Minibinder variants against bacterial 6-carboxy-5,6,7,8-tetrahydropterin synthase

Target sequence: MEIYKDFSFDSAHFLPHVPEGHKCKNMHGHTYRLRVFVKGERHPHLGWIMDFKELKDIINPLIDQLDHKLINDIKGLENPTAENITVWIWDNIKPLLSNLSKIELYETPTTGVIYNGE

Starting minibinder, 80 residues: SERERERRAVQRMLDVLLRIVREGDSEEDRQALTDMMVENGVSRENAEELTDLLVEIFSANDYPDKEGFIIFRVQFYRYK

Folding the sequences together gives this model.
């Protein structure tokens, strides 16, 4: 059984390695949406996999590192493609959330990256 | 509230920037934008650099209003 919680952050980025004249070489701003999935079994007494407040409290500090930031300034995200941002997010959450099963990162309502650590 | 006041201050500065980019690049408007940044806690040296940077960024692209606000706010807090 999986549960999920959604988060959002507003960030700017540019892609330094795309060809000259490509619009992504210029600075862009996005409202990113992050879905974080946790896999597990229901607690026999509490009936949940985990408290959603606990999930929120684990993830919010990472959201704060991204929100209202130029993503290119973040160590390891100097080339901040959606794919690279997704892997960076996973690597920062996984040590804090051992039952993390999947994340989804959306740059727009219709475009996103799905990642499960593989 | 403090957050609401900051949001309004950012929007007022963005409006001046958009006037520079869309209606004509004047030294008077650049000075006004720089002075507003200083009033909002940016050093004068950083405010001068930020004004030049934002004019360059916003002259290169015609951003939708929401995207423009995101970019401006990001850059403003990088220099503050």
């Amino acid at each position: 059984m999986e549960i999920y919680k959604d988060f959002s952050f507003d960030s700017a980025h540019f892609l330094p390695h795309v060809p000259e004249g490509h619009k992504c070489k210029n600075m862009h701003g996005h409202t990113y949406r992050l879905r974080v999935f946790v896999k597990g079994e229901r607690h026999p007494h509490l009936g949940w996999i985990m408290d959603f407040k606990e999930l929120k409290d684990i993830i919010n500090p990472l959201i704060d590192q991204l929100d209202h930031k130029l993503i290119n300034d973040i160590k390891g995200l100097e080339n901040p493609t959606a794919e690279n941002i997704t892997v960076w997010i996973w690597d920062n959450i996984k040590p804090l959330l051992s039952n993390l099963s999947k994340i989804e990162l959306y740059e727009t309502p219709t475009t996103g990256v799905i990642y499960n650590g593989e | 509230s403090e957050r609401e006041r900051e949001r309004r201050a950012v929007q007022r500065m963005l409006d001046v920037l958009l006037r520079i980019v869309r209606e004509g690049d004047s030294e008077e408007d650049r000075q006004a934008l720089t002075d507003m940044m200083v009033e909002n806690g940016v050093s004068r040296e950083n405010a001068e650099e930020l004004t030049d940077l934002l004019v360059e960024i916003f002259s290169a692209n015609d951003y939708p209003d929401k995207e423009g606000f995101i970019i401006f706010r990001v850059q403003f807090y990088r220099y503050k």

The site on the synthase included strand residues D10 to A12 and H28 to T31, loop residues N26, M27 and H68 to L70, and helical D73. The binder met it mainly through helix 4. All structures and binding outcomes here were computed, and none was measured experimentally. Each candidate was made from, and compared with, the best design so far, called the working design.

Carrying A60G and V74L, the binder was predicted to bind far more weakly than the starting design. Binder V74 in helix 4 had rested against target A12, H68, K69 and L70, while A60 in helix 3 only grazed target N26. The candidate had no reliable pose and was dropped. Leucine may have crowded the site, or glycine may have loosened its helix.

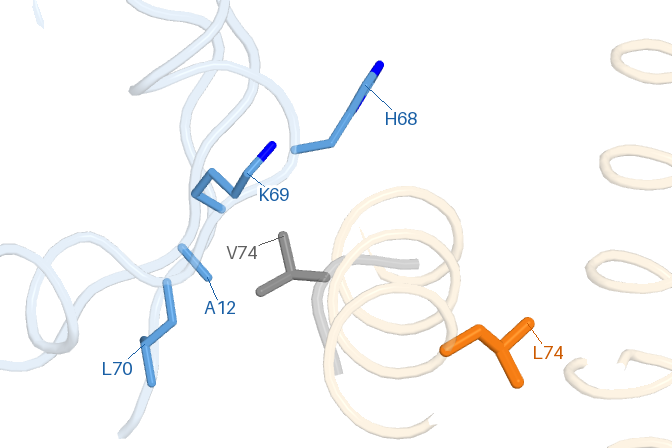
V74L laid onto the starting pose, with the old side chain gray, the new one orange, and target A12, H68, K69 and L70 blue. Throughout, dashed lines are the polar contacts of just the one model drawn; the text goes by what most predictions agree on, which may be fewer bonds.

Predicted binding by the T34E and K66H candidate resembled that of the working design. Binder position 34 in helix 2 had no lasting contact either way, and histidine at 66 in helix 4 preserved lysine's hydrogen bond to target T31. Neither replacement was kept.

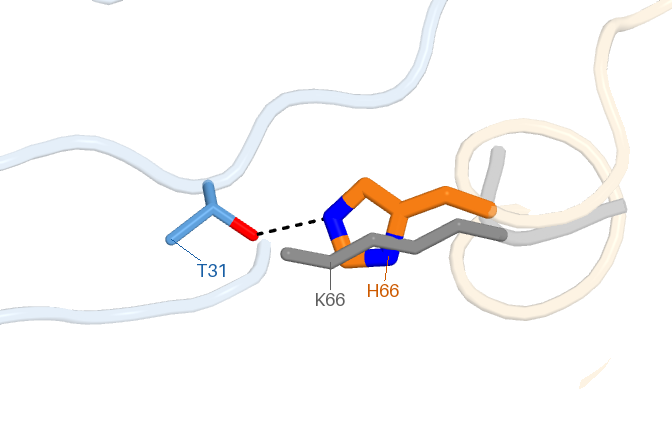
K66H beside target T31.

In the E67T and R78Y candidate, modelled binding was far weaker than in the working design. In helix 4, binder E67 had hydrogen-bonded to target H28 and the G29 backbone, and binder R78 had formed a salt bridge with target D73. Threonine is shorter than glutamate and tyrosine lacks arginine's charge, so either could explain why no dependable pose emerged.

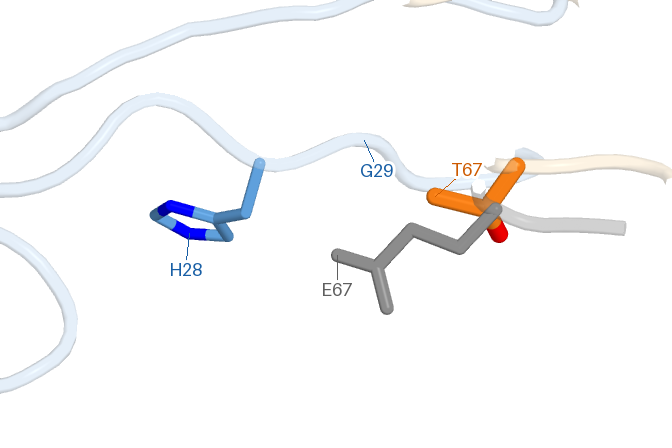
E67T with target H28 and G29.

With V74A, the binder was predicted to bind more strongly, and it became the working design. Alanine touched only target K69, giving up A12, H68 and L70, and binder Q75 eased off target M27. However, binder R73 gained a salt bridge with target D10, and binder R78 settled against target D73. The smaller side chain probably let helix 4 seat better.

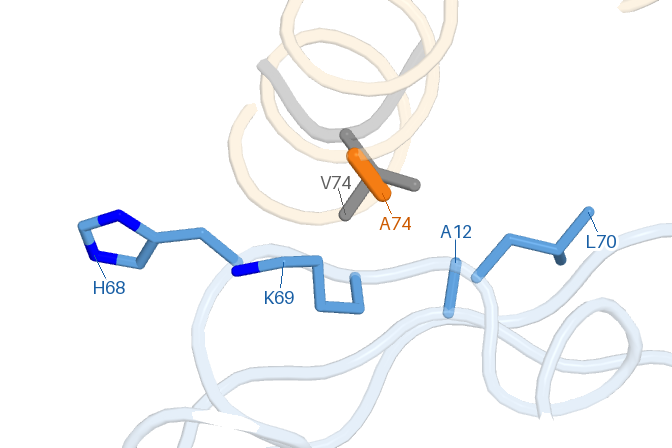
V74A among target A12, H68, K69 and L70.

Computed binding by the I71W candidate fell far behind that of the working design. Binder I71 in helix 4 had lain against target M27 and H28. The candidate could not be placed with confidence, perhaps because tryptophan's rings were too large for that space.

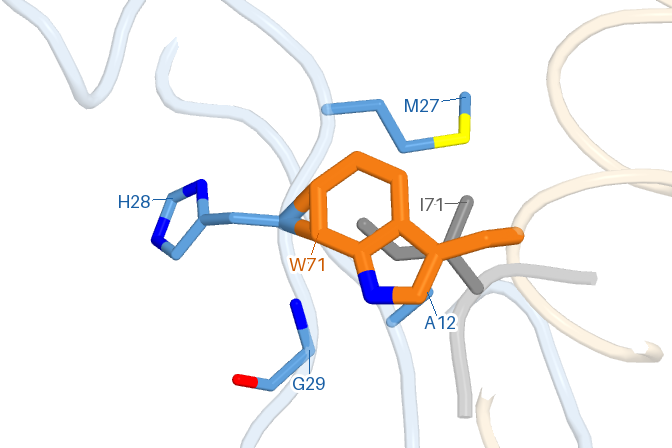
I71W with target A12, M27, H28 and G29.

In the I57V and R73Y candidate, the predicted hold on the target was far weaker. Binder I57 in helix 3 had contacted target M27, while binder R73 had paired with target D10 and hydrogen-bonded to H68. Valine shortened one side chain and tyrosine removed the other's charge, but no trustworthy pose resulted and their effects could not be separated.

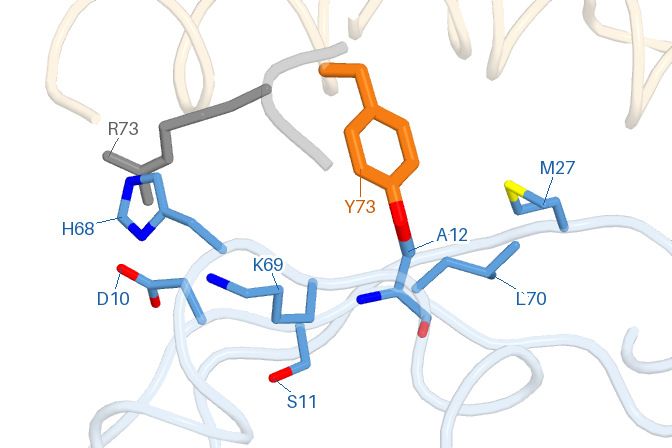
R73Y with target residues including D10 and H68.

Carrying E67D and R73K, the binder was expected to bind far more weakly than the working design. Both charges were preserved, yet no convincing pose remained. Aspartate may have fallen short of target H28 and G29, or lysine may have failed to span target D10 and H68 as arginine had.

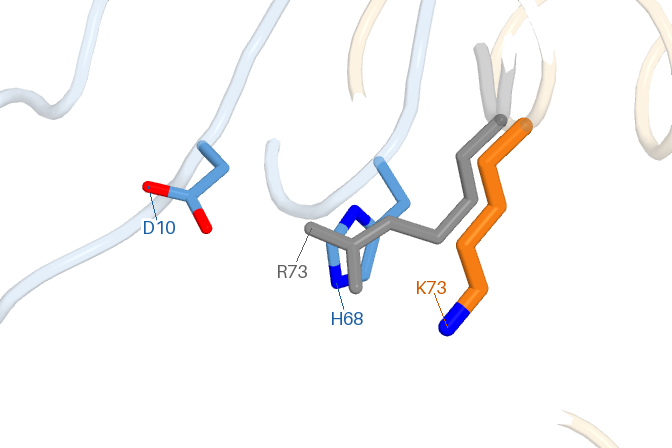
R73K beside target D10 and H68.

Modelled binding by the R73H and A74Q candidate trailed that of the working design by a wide margin. Its placement was uncertain. Histidine would be unlikely to keep the salt bridge to target D10, and glutamine added bulk where alanine had met target K69, so either may have contributed.

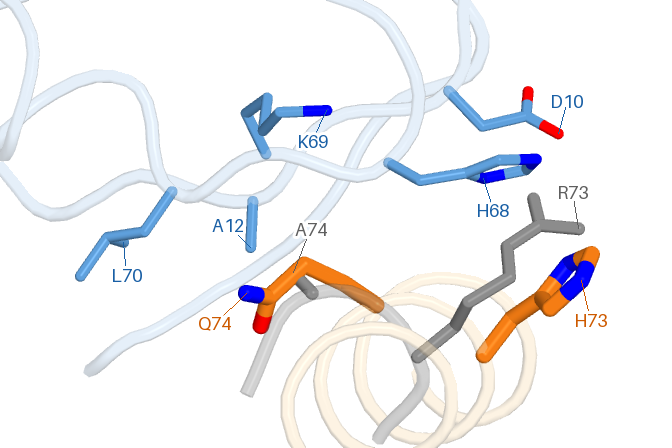
A74Q and R73H with target D10, A12, H68, K69 and L70.

In the I71Q candidate, computed binding was far weaker. A polar side chain replaced the isoleucine lying on target M27 and H28, and no reliable pose was found. Together with the tryptophan result, this suggested that binder position 71 needed both hydrophobic character and moderate size.

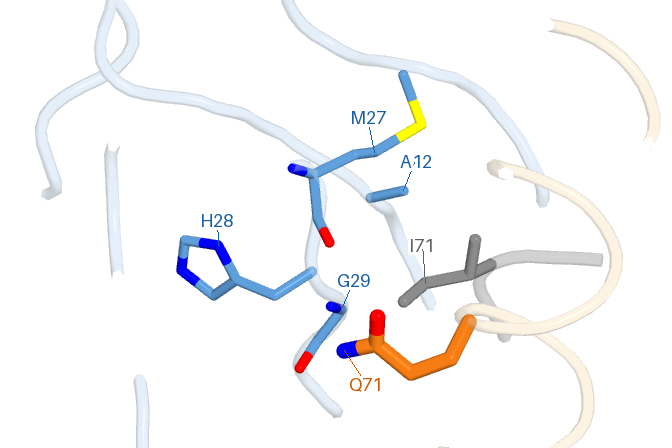
I71Q with target A12, M27, H28 and G29.

With N61T and I70Y, the binder was predicted to be far weaker than the working design. Binder loop residue N61 had hydrogen-bonded to target N26, and binder I70 in helix 4 had covered target D10, S11, G29 and H30. The candidate lacked a credible pose, possibly because threonine lost that bond or tyrosine crowded the strands.

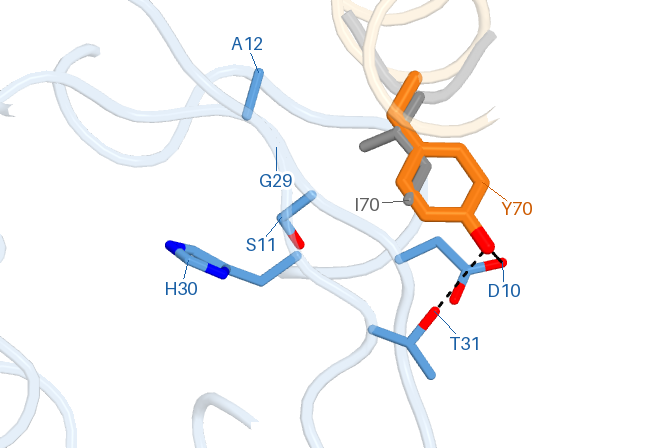
I70Y with target D10 to A12 and G29 to T31.

Predicted binding by the Q75L and Y77N candidate surpassed that of the working design, and both helix 4 replacements were kept. Binder Q75 had only brushed target M27 and L70, whereas leucine made a hydrophobic contact with M27. At binder position 77, tyrosine's packing against target H68 gave way to a hydrogen bond with its backbone. Either change could have supplied the gain.

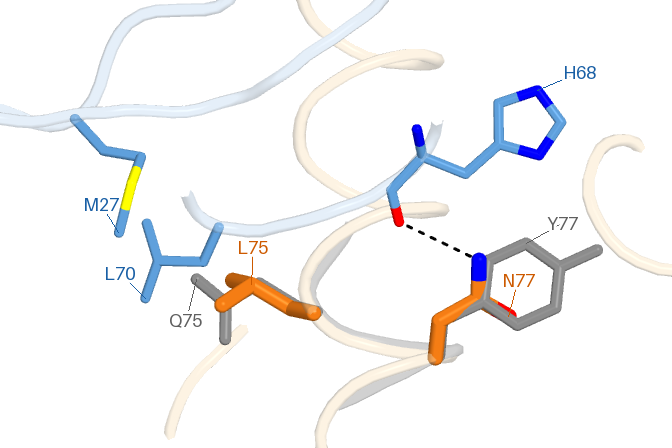
Q75L and Y77N with target M27, H68 and L70.

In the R73Y candidate, modelled binding was about as strong as in the working design, which stayed unchanged. Tyrosine still leaned on target H68 but lost the hydrogen bond to it and the salt bridge to target D10. Binder I57 and Y63 also lost their packing with target M27, while a new hydrogen bond from binder R7 to H68 perhaps compensated. This cast suspicion on I57V in the earlier pairing, although the working design had changed since then.

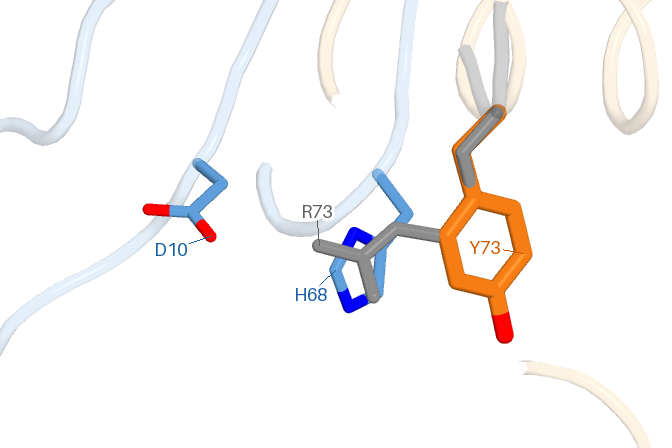
R73Y beside target D10 and H68.

Carrying E39R and N77L, the binder was expected to bind more strongly, and it became the working design. Leucine traded the backbone hydrogen bond for packing against target H68. Binder R3 gained a hydrogen bond to H68, and binder E56 and I57 reached target C24. Binder position 39 in helix 2 made no lasting contact, so leucine seemed the likelier cause, though it was not tested alone.

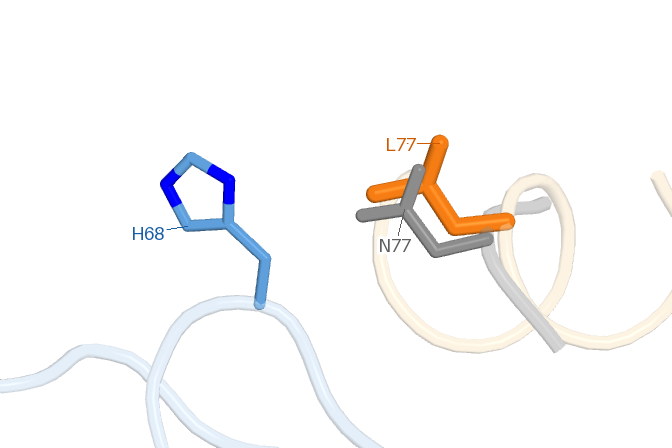
N77L beside target H68.

Computed binding by the A74T and R78K candidate trailed that of the working design. Threonine touched target A12, H68, K69 and L70, as valine once had. Lysine kept the salt bridge to target D73 but lost arginine's packing there and on L70. Binder R3 also lost its bond to target H68, and binder E56 and I57 left target C24. Extra bulk at 74 may have shifted the binder.

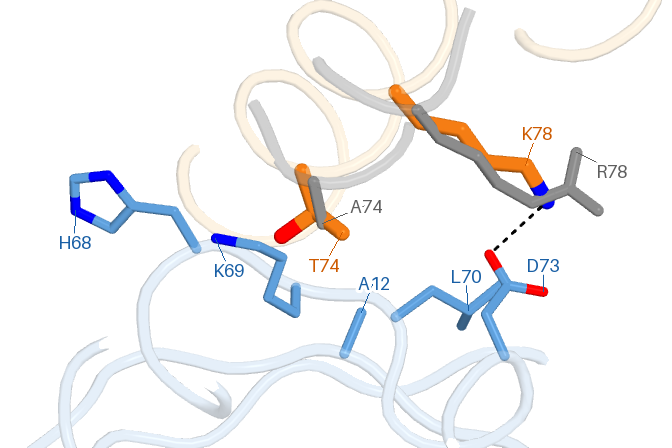
A74T and R78K with target A12, H68, K69, L70 and D73.

In the L53Y and A60Q candidate, predicted binding was weaker. These helix 3 positions had only skimmed target K23 to K25; afterwards tyrosine grazed target M27 and glutamine had no stable partner. Binder E56, I57 and N61 lost their contacts with target C24, and N61 bonded to target N26 instead. The larger side chains may have displaced this edge of the interface.

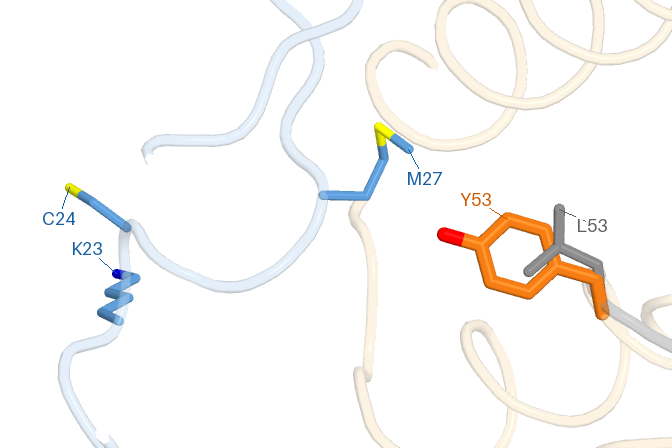
L53Y with target K23, C24 and M27.

With I57Q and R73S, the binder was predicted to bind far more weakly. Glutamine scarcely reached target M27, where isoleucine had pressed on both C24 and M27. Serine lost the salt bridge to target D10 and only brushed H68. Binder R3 lost its bond to H68, and binder E56 and N61 left C24. New contacts with target N26, K69 and L70 apparently did not compensate.

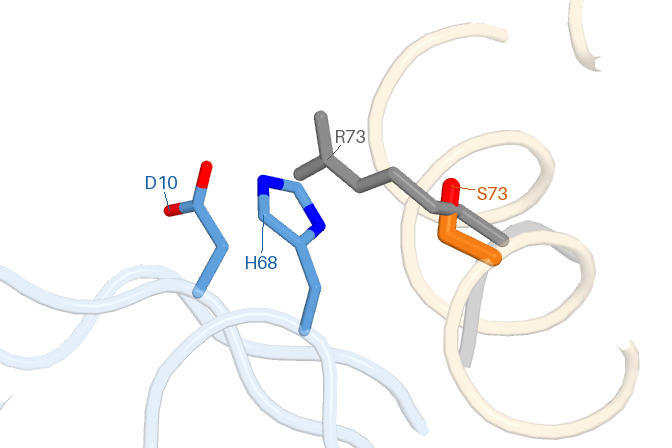
R73S beside target D10 and H68.

The best design overall carried E39R, V74A, Q75L and Y77L, the last reached by way of asparagine. It had a confidently modelled interface and was predicted to bind far better than the start.

Final sequence: SERERERRAVQRMLDVLLRIVREGDSEEDRQALTDMMVRNGVSRENAEELTDLLVEIFSANDYPDKEGFIIFRALFLRYK

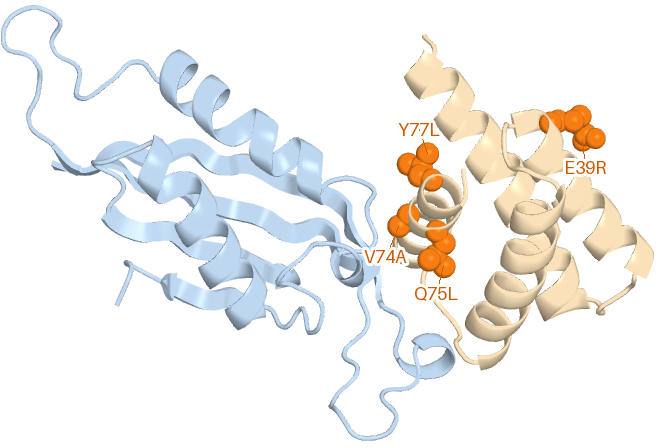
The final complex, with the target pale blue, the binder pale orange, and side chains that differ from the start as orange spheres.

Overall, the predictions favored an interface carried by binder helix 4. The clearest preferences were a small alanine at 74, facing target K69, and a medium hydrophobic isoleucine at 71, on target M27 and H28. Paired replacements gave less direct support for aliphatic side chains at binder 57 and 75 around target M27, at binder 70 on the strands, and at binder 77 against target H68.

Among polar contacts, the predictions favored keeping binder E67 for target H28 and G29, binder R78 for target D73, and a hydrogen-bonding residue at binder 66 for target T31. Binder 73 accepted arginine or, in one background, tyrosine, both large enough to lie against target H68. They disfavored tryptophan or glutamine at binder 71 and added bulk at 74. On paired evidence only, they also disfavored shortening E67, replacing I57 with valine or glutamine, and enlarging binder 53, 60 or 70.